# Antibody changes against the prophage CP4-57 regulatory protein

Target, the prophage CP4-57 regulatory protein from bacteria (possibly one domain of it): MHAPSALPETGFLRLKQIIGDPDANPPVPPLVPVKKSTWWKGCANGTYPEPVKIGPRATAWRVEDIRAFIEKCGRAAA

Starting binder, an antibody Fv with heavy (VH) and light (VL) variable domains: VH: QVQLQQWGAGLLKPSETLSLTCGVYGESVSSDLWSWVRQPPGKRLEWIGEIFFDGDTDYHPSLKSRVTISLDMSKNQFSLNLTSVTAADTAVYFCARLGISRRSKEYPWGQGTLVTVSS VL: DIQMTQSPSFVSASVGDRVTITCRASQGVEALLAWYQQKPGKAPKLVIYAVSKLQSGVPSRFSGSGSGTEFTLTISSLQPEDFATYYCQHMYDDTSFGQGTKLEIK

Structure prediction before any mutation:
Amino acid sequence: MHAPSALPETGFLRLKQIIGDPDANPPVPPLVPVKKSTWWKGCANGTYPEPVKIGPRATAWRVEDIRAFIEKCGRAAA
Amino acid sequence: QVQLQQWGAGLLKPSETLSLTCGVYGESVSSDLWSWVRQPPGKRLEWIGEIFFDGDTDYHPSLKSRVTISLDMSKNQFSLNLTSVTAADTAVYFCARLGISRRSKEYPWGQGTLVTVSS
Amino acid sequence: DIQMTQSPSFVSASVGDRVTITCRASQGVEALLAWYQQKPGKAPKLVIYAVSKLQSGVPSRFSGSGSGTEFTLTISSLQPEDFATYYCQHMYDDTSFGQGTKLEIK
């Protein structure tokens, strides 16, 4: 993980805000640089933070959970 | 309970297109992600690719130029097309929900289809 | 690509034996690691997901452990129905399977 960028103190992040979107204008750098498939599978099996539904077709992650995950990875990384 | 059944032609000539269909029963095809896996005779399982519930796909790099996986929401099915087959594509092909979610209770596989590419 | 290497490739064992199968990844796969059992002519069946979590309906004699790049599947007391081929699988960025470990009756 590179140094944390400025995340909001609270709120929600959508998938592309977490894994990045190099095709966006401007491009969105990743917070957690994995493929969509890796992120989804890890969320499903407990490796990554649990998503929440913020609408009938809208899945998001709490900023607090993503921040905690990134900090945990920073402490565990060699 | 969730079940997968698959069908399609099992005997092909070189350069033809392999086309297999997997029917999803007991759950909506749009509820999860779905995979195709193959196993050449006497060899390891080989992941081909997967399709997300929103239609996005991810494919094994060695097959990416020849493979297409698609959803059919109206029939509750997903499919595999593999173009320009050769003898190296001879294998048993499976559709599957691979074991990734603690929220899902079942990770069914289709019954398998032997696809033989003749010389 | 992340390569998965299993050892041993073959195990010859008796009913009641303790069997351990090892899977090594060429780089870390976190907890995105599963074990499958496959009998001849059948589709694979999930045994362990997330390294160590037992799939519903799988006997408790099966267990998984490991972290980083090295993982194990253990059968604590082998039963006649456990003779099969076992595959490890990772789901980190790509998906790939180990080459398999064939467990045969001695």

Every structure and every binding outcome described here is computed; none has been measured. Residues prefixed H: or L: belong to the binder's heavy or light chain, and target residues carry no prefix. Numbering runs sequentially along each chain. The parent sequence is the best design so far, and each new design is compared with it.

The site is a helical stretch, K36 to N45, with loops on either side, P33 to K35 and G46 to E50. It is rich in positive charge (K35, K36, K41) and offers two aromatic residues, W40 and Y48, plus one acid, E50. The starting binder mirrors this. In CDR-H2, H:E50, H:D54, H:D56 and H:D58 form salt bridges with the lysines, while H:F52 and H:F53 pack on W40. In CDR-H3, H:R103 pairs with E50. The light chain covers K35, T38, K41, N45 and Y48 through CDR-L1 and CDR-L3.

Design 1. Introduced into the parent sequence, H:I100->P + L:Y92->W + L:D94->G is predicted to produce no net change in binding, so the parent stays. H:I100, in CDR-H3, packs on K41; the proline still does, and adds A44 and N45. In CDR-L3, the tryptophan keeps the tyrosine's packing on V34 and T38, and L:G94 makes only faint contacts. Neighboring L:D93 gains a salt bridge with K35 but loses several hydrogen bonds. These gains and losses may roughly cancel.

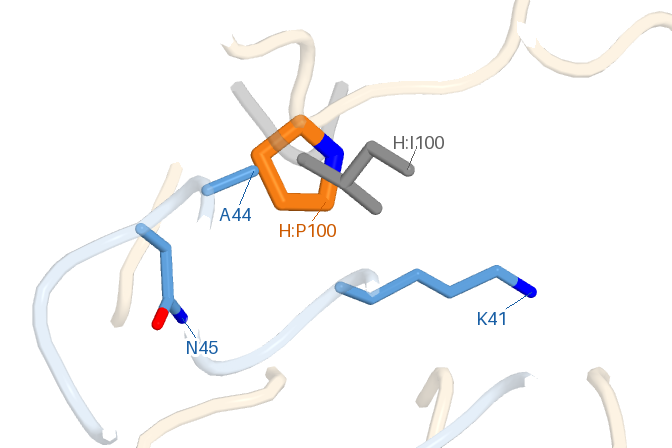
Close-up of H:I100->P, with the old side chain in gray, the new one in orange, and target K41, A44 and N45 in blue. Here and below, any dashes link polar atoms that lie close in one sampled model; the text counts only contacts that most of the models share.

Design 2. Summary for H:R102->A + L:D93->S: a neutral change, by prediction, and it is not carried forward. H:R102, in CDR-H3, only grazes A44 and E50, and alanine keeps just the touch on A44. L:D93, in CDR-L3, has more to lose: it packs on K35 and hydrogen-bonds to K35 and T38, whereas the serine makes only slight contact with K35, S37 and T38. The contacts do not explain why so much can go at so little predicted cost.

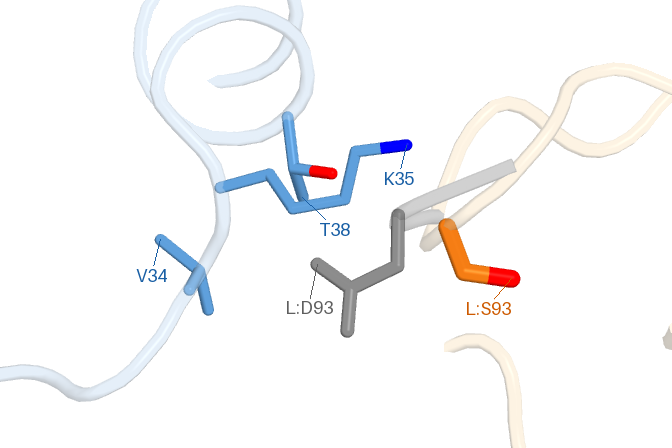
Close-up of L:D93->S with target V34, K35 and T38.

Design 3. Judged against the parent sequence, the H:F53->D + L:A31->G + L:L32->I variant's predicted hold on the target is neither firmer nor looser, and the parent is kept. H:F53, in CDR-H2, packs on W40; the aspartate leaves that ring and only brushes R57. In CDR-L1, L:A31 loses its backbone hydrogen bond to N45 on becoming glycine, and L:I32 touches T38, K41, G42 and N45 lightly where leucine packed on K41. L:D93 picks up a backbone hydrogen bond to S37, a small compensation at most.

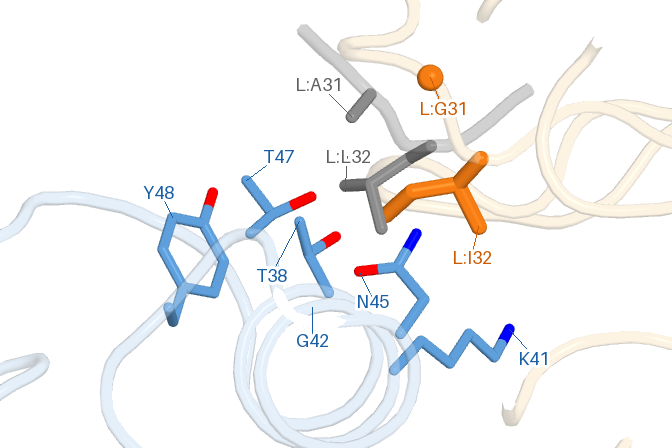
Close-up of L:L32->I and L:A31->G with target T38, K41, G42, N45, T47 and Y48.

Design 4. In the computed complex with the target, the H:S101->G + H:R102->Y variant binds as favorably as the parent sequence, which remains in place. Both positions are in CDR-H3, near A44. The glycine retains a light touch on A44 but not on N45. The tyrosine packs on A44, where arginine only grazed it and E50. Meanwhile H:L33, in CDR-H1, stops packing on W40. The new aromatic contact may simply make up for the lost one.

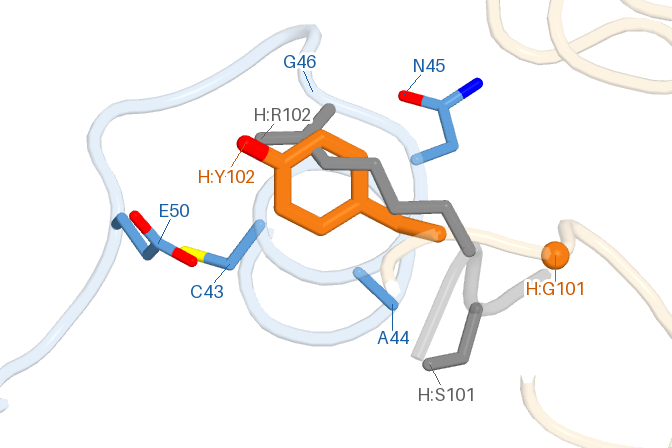
Close-up of H:R102->Y and H:S101->G with target C43, A44, N45, G46 and E50.

Design 5. Our calculations indicate that H:S101->G + L:D93->W is neutral toward complex formation with the target, and the parent sequence stands. H:G101 touches A44 and N45 as faintly as the serine did. L:W93 gives up the aspartate's contacts with K35, packs instead on P33 and V34, and keeps a backbone hydrogen bond to T38. L:T95 loses its hydrogen bond to K41. A large aromatic side chain plausibly swaps polar contacts for greasy ones here, with no predicted net benefit.

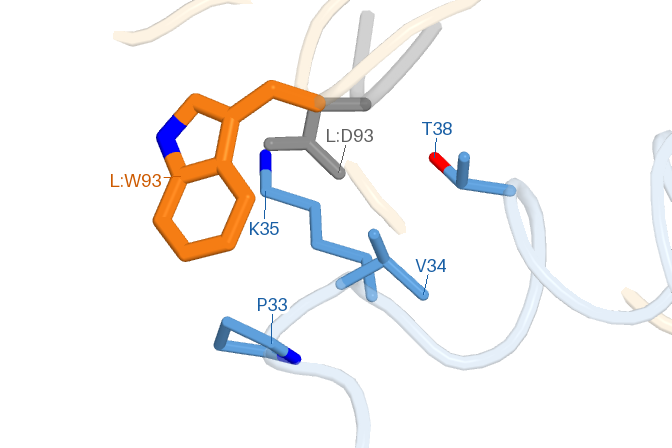
Close-up of L:D93->W with target P33, V34, K35 and T38.

Design 6. H:D58->E + L:E30->L is predicted to be neutral for binding and is not adopted. In the parent sequence, H:D58, in CDR-H2, forms a salt bridge with K35 and a hydrogen bond to S37, while L:E30, in CDR-L1, hydrogen-bonds to and packs on Y48. The model does not place this variant reliably, so its new contacts are unknown. Glutamate does keep the negative charge that suits K35, whereas leucine cannot make the side-chain hydrogen bonds open to glutamate.

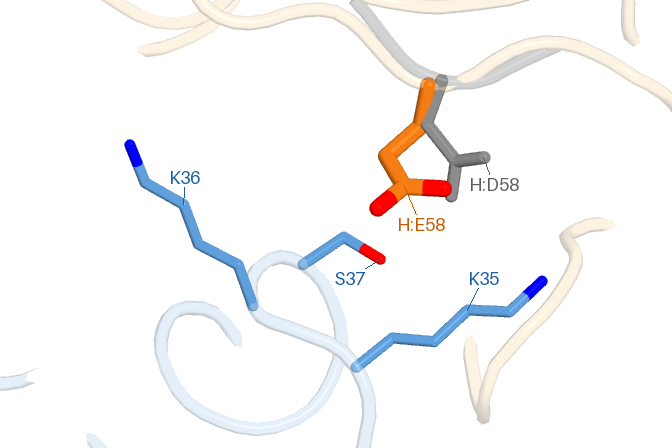
Close-up of H:D58->E with target K35, K36 and S37.

Design 7. Introduced into the parent sequence, H:D58->Y + H:R102->N + L:M91->K is predicted to produce a loss in binding, so the parent is retained. The tyrosine removes the charge that pairs with K35. H:R102 had only light contacts with A44 and E50. L:M91, in CDR-L3, packs on K41, and a lysine there would set like charge against like, a possible contributor. No dependable pose exists for the variant, and the three changes cannot be separated.

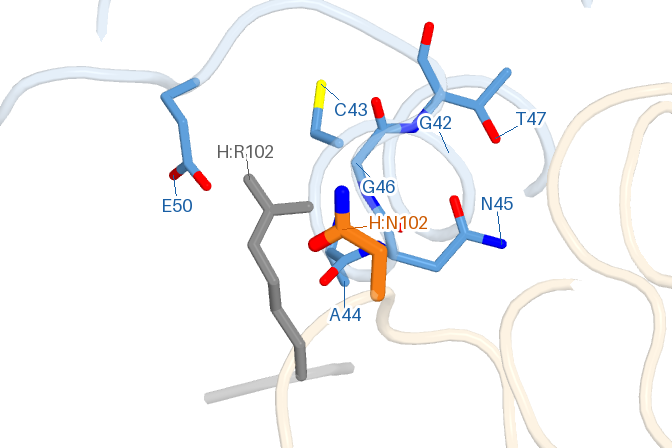
Close-up of H:R102->N, laid onto the earlier design's pose, with target G42, C43, A44, N45, G46, T47 and E50.

Design 8. Summary for H:F52->V + L:A31->M + L:Y92->W: a predicted setback, and the parent sequence carries on. H:F52, in CDR-H2, packs on K36, S37 and W40, and valine offers a much smaller surface for that job. L:A31 gives a backbone hydrogen bond to N45, and L:Y92 packs on V34 and T38. L:Y92->W also appeared in design 1, which was neutral, so suspicion leans toward the other two changes. The variant's own contacts could not be modelled with confidence.

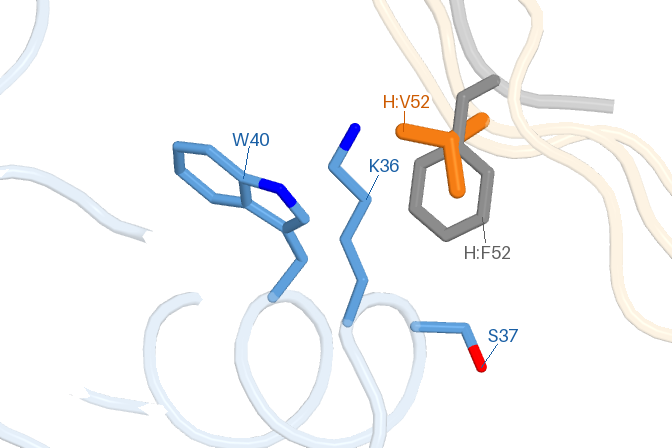
Close-up of H:F52->V with target K36, S37 and W40.

Design 9. Judged against the parent sequence, the H:S101->T + L:T95->Y variant's predicted hold on the target is looser, and it is dropped. H:S101 sits lightly against A44 and N45, and threonine is slightly bulkier. L:T95, in CDR-L3, hydrogen-bonds to K41, and tyrosine is far larger. Added bulk in a close-fitting spot is one possible reason, but without a trustworthy pose neither change can be singled out.

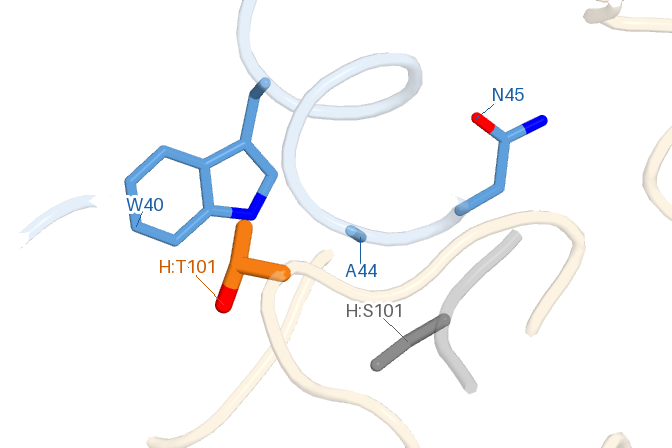
Close-up of H:S101->T, laid onto the earlier design's pose, with target W40, A44 and N45.

Design 10. In the computed complex with the target, the H:F52->L + L:A31->T + L:D94->F variant binds more favorably than the parent sequence, and it becomes the new parent. H:L52 still packs on K36 and S37 but leaves W40, as does H:L33. L:T31 keeps the backbone hydrogen bond to N45, adds another to T47, and hydrogen-bonds to T47 with its side chain as well. L:F94 has no steady contact, like the aspartate before it. The polar threonine's extra bonds may help, though the three changes arrive together.

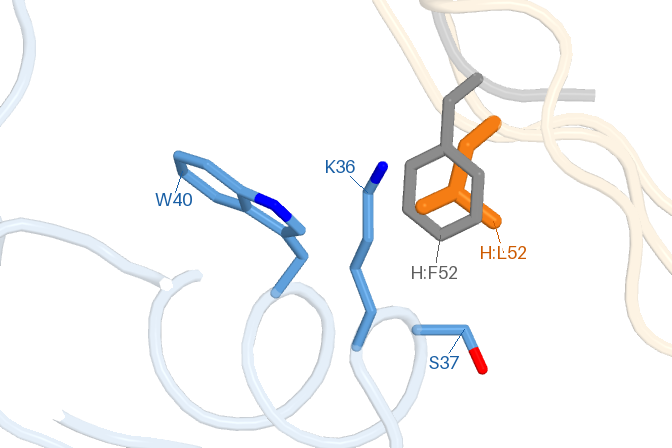
Close-up of H:F52->L with target K36, S37 and W40.

Design 11. Our calculations indicate that L:E30->Y + L:L32->D + L:M91->Q strongly disfavors complex formation with the target, so the parent sequence is unchanged. In that parent, L:E30 hydrogen-bonds to and packs on Y48, L:L32 now packs on T47 and Y48, and L:M91 packs on K41. Two of the three changes put polar or charged groups where greasy side chains were packing, which probably costs contact. The share of each is unknown, and the variant's pose is too uncertain to read.

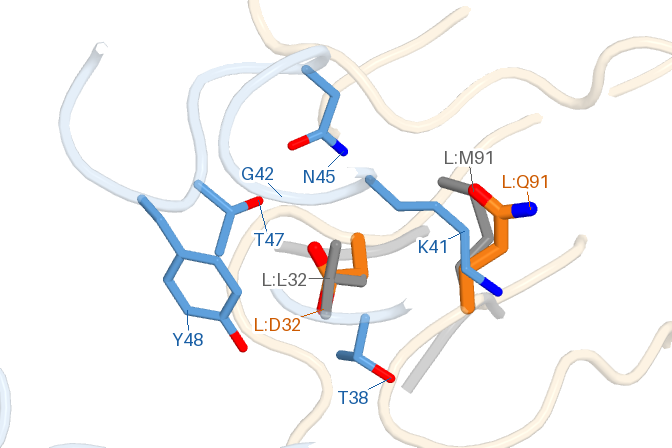
Close-up of L:L32->D and L:M91->Q, laid onto the earlier design's pose, with target T38, K41, G42, N45, T47 and Y48.

Design 12. H:R102->F + L:L32->I is predicted to be unfavorable for binding and is set aside. H:R102 touches only A44, and lightly, in this parent sequence, while L:L32 packs on T47 and Y48. Isoleucine is as greasy as leucine but differently shaped, and it was part of the neutral design 3. Phenylalanine gives up arginine's charge. The old contacts do not settle which change matters, and no confident new ones are available.

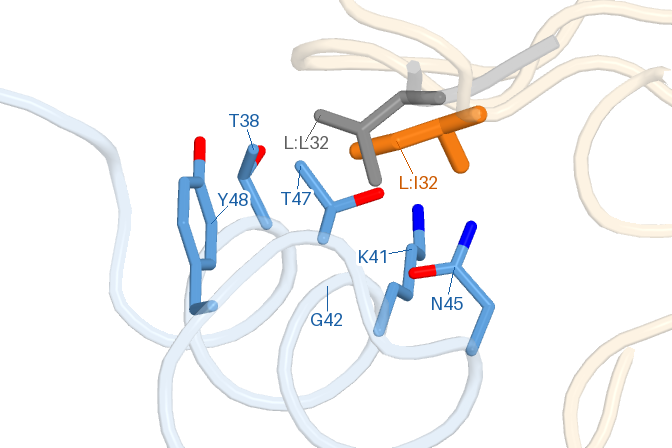
Close-up of L:L32->I with target T38, K41, G42, N45, T47 and Y48.

Design 13. Introduced into the parent sequence, L:Y49->W + L:D93->T is predicted to produce no net change in binding, and the parent remains. L:Y49, a framework residue, barely meets N45; the larger tryptophan packs on it. L:D93 loses its packing on K35 and its backbone hydrogen bond to T38, leaving faint touches on both. Nearby, L:E30 now packs on T47, L:L32 on K41, and L:Y92 gains a backbone hydrogen bond to T38, while L:T31 loses one to T47. Gains and losses look balanced.

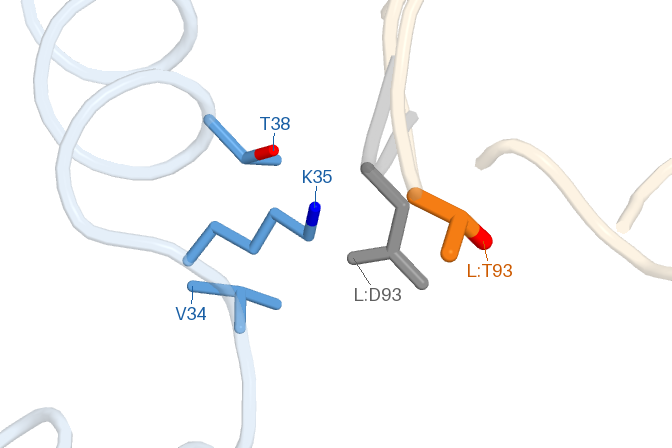
Close-up of L:D93->T with target V34, K35 and T38.

Design 14. Summary for H:E50->Q + H:R102->K: a setback, by prediction, and not carried forward. H:E50, in CDR-H2, forms a salt bridge with K41 and a hydrogen bond to S37. Glutamine is similar in size but uncharged, so it cannot form that salt bridge, a likely part of the loss. H:R102->K keeps the positive charge at a position that only grazes A44. The variant's placement is unclear, so the blame cannot be assigned firmly.

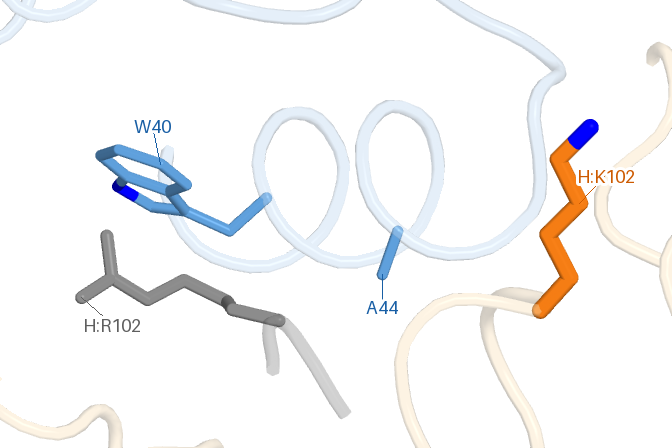
Close-up of H:R102->K, laid onto the earlier design's pose, with target W40 and A44.

Design 15. Judged against the parent sequence, the H:L98->V + H:G99->P variant's predicted hold on the target is much firmer, and it becomes the parent. Neither CDR-H3 residue had steady target contact before. Now H:V98 packs on K41, and H:P99 lightly touches W40, K41 and A44. Around them, H:L52 and H:I100 pack on W40, and H:R102 hydrogen-bonds to the backbone of C43. H:L52 leaves S37, and L:T95 loses its bond to K41. Proline is more rigid than glycine, so a steadier loop may contribute; the two changes are not separated.

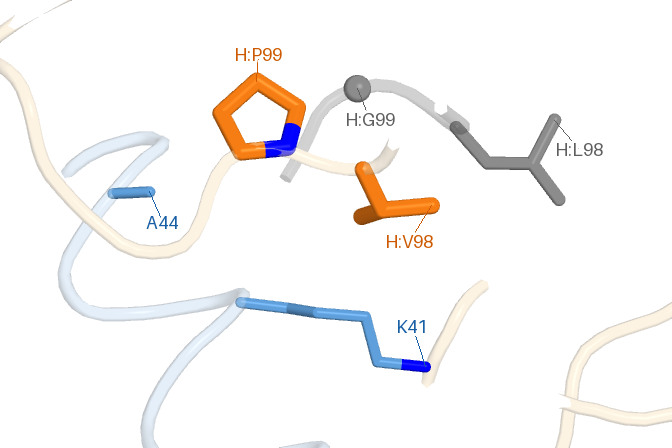
Close-up of H:G99->P and H:L98->V, with the old binder laid onto the new pose, and target K41 and A44.

Design 16. In the computed complex with the target, the H:S101->V + H:R102->L + L:D93->N variant binds less favorably than the parent sequence, which is kept. In this parent, H:R102 forms a salt bridge with E50, hydrogen-bonds to the backbone of C43 and Y48, and packs on A44 and E50. Leucine keeps only the packing, since it has no charge or polar group to offer. L:N93 preserves the aspartate's contacts, and H:V101 still just touches A44. The lost arginine bonds are the clearest candidate, though not an isolated one.

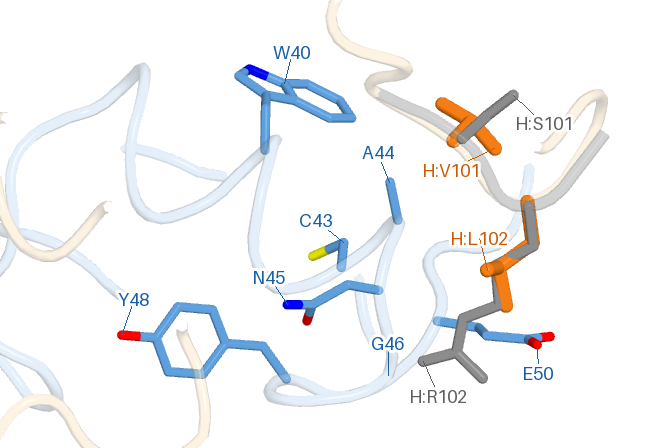
Close-up of H:R102->L and H:S101->V with target W40, C43, A44, N45, G46, Y48 and E50.

Design 17. Our calculations indicate that H:F53->W + H:D58->L is neutral toward complex formation with the target, and the parent sequence holds its place. H:W53 loses the phenylalanine's packing on W40. H:L58 trades a salt bridge with K35 and a hydrogen bond to S37 for packing on K35. H:E50 and H:L52 gain packing on S37, while H:D56, L:L32 and L:F94 lose packing on K36, Y48 and K35 respectively. On contacts alone a loss might be expected, and they do not explain its absence.

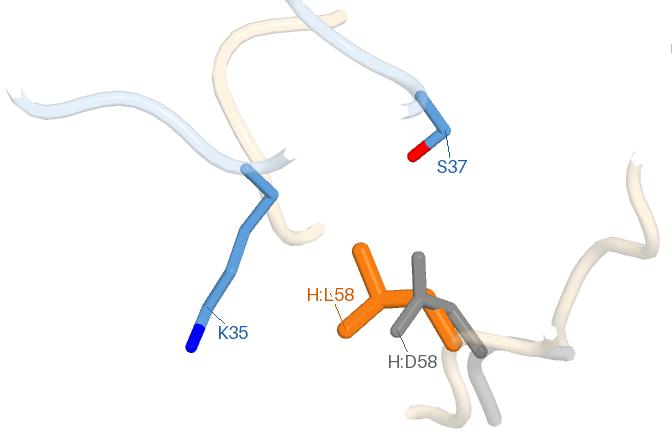
Close-up of H:D58->L with target K35 and S37.

Design 18. H:F53->W + H:S101->I + H:Y107->F is predicted to be strongly unfavorable for binding, and it is not adopted. H:W53 this time keeps its packing on W40. H:I101 touches W40 and A44 lightly, and H:F107, also in CDR-H3, loses a faint touch on N45. Elsewhere, H:L33 leaves S37, H:L52 leaves W40, and H:R102 loses its hydrogen bond to the backbone of Y48. Since H:F53->W was tolerated in design 17, the two CDR-H3 changes are the likelier source, but the contacts only partly account for so large a drop.

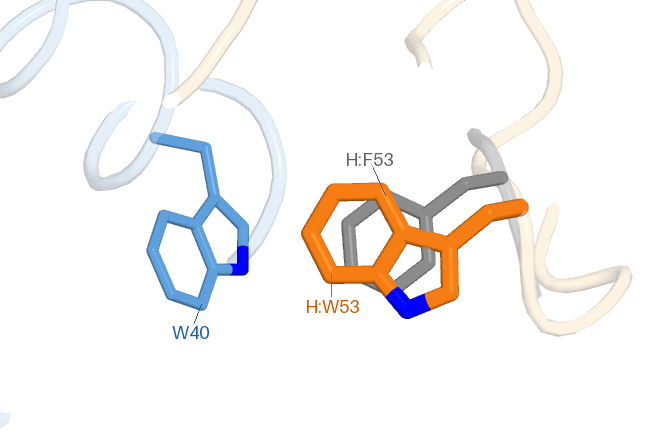
Close-up of H:F53->W with target W40.

The best design overall is therefore design 15, which carries H:F52->L, H:L98->V, H:G99->P, L:A31->T and L:D94->F relative to the start: VH: QVQLQQWGAGLLKPSETLSLTCGVYGESVSSDLWSWVRQPPGKRLEWIGEILFDGDTDYHPSLKSRVTISLDMSKNQFSLNLTSVTAADTAVYFCARVPISRRSKEYPWGQGTLVTVSS VL: DIQMTQSPSFVSASVGDRVTITCRASQGVETLLAWYQQKPGKAPKLVIYAVSKLQSGVPSRFSGSGSGTEFTLTISSLQPEDFATYYCQHMYDFTSFGQGTKLEIK

Its predicted binding is far better than the starting design's, and its modelled interface is held with moderate confidence.

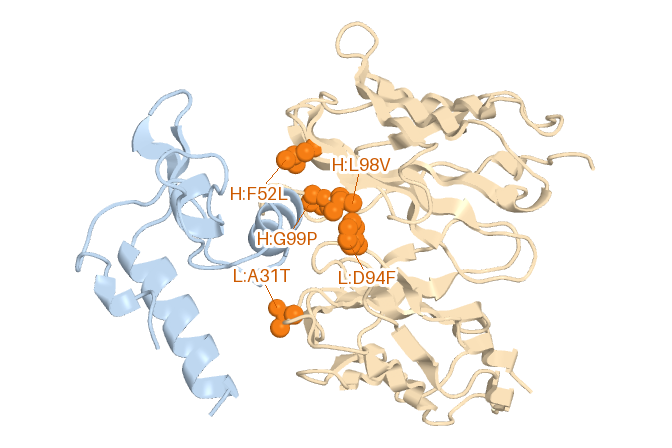
The whole final complex, with the target in pale blue, the binder in pale orange, and the side chains that differ from the start as orange spheres.

What does this target want from a binder? The predictions favor acids facing its lysines. H:E50 meets K41, and its one replacement, by uncharged glutamine, came with a loss. H:D54 and H:D56 meet K36 but were never varied. H:D58 meets K35, yet glutamate and leucine there sat in neutral designs, so that salt bridge looks replaceable.

Around W40 and K41 the predictions favor greasy side chains: leucine at H:52, valine at H:98, isoleucine at H:100 and methionine at L:91, where lysine and glutamine both accompanied losses. H:F53 packs on W40 but seems less critical, since aspartate and tryptophan each appeared in neutral designs. At L:32 a greasy residue is the safer choice; aspartate was part of a severe loss.

Near N45 and T47, a small polar threonine at L:31 suits the site. L:93 is forgiving: serine, tryptophan and threonine all came in neutral designs. H:R102 depends on context. Alanine and tyrosine were tolerated early on, but once the arginine reaches E50 and the backbone of C43 and Y48, it looks worth keeping.

The main thing to avoid is bulk at H:S101. Glycine was tolerated twice, while threonine, valine and isoleucine each accompanied a loss. Most changes were tested in company, so these remain computed leanings, not proven rules.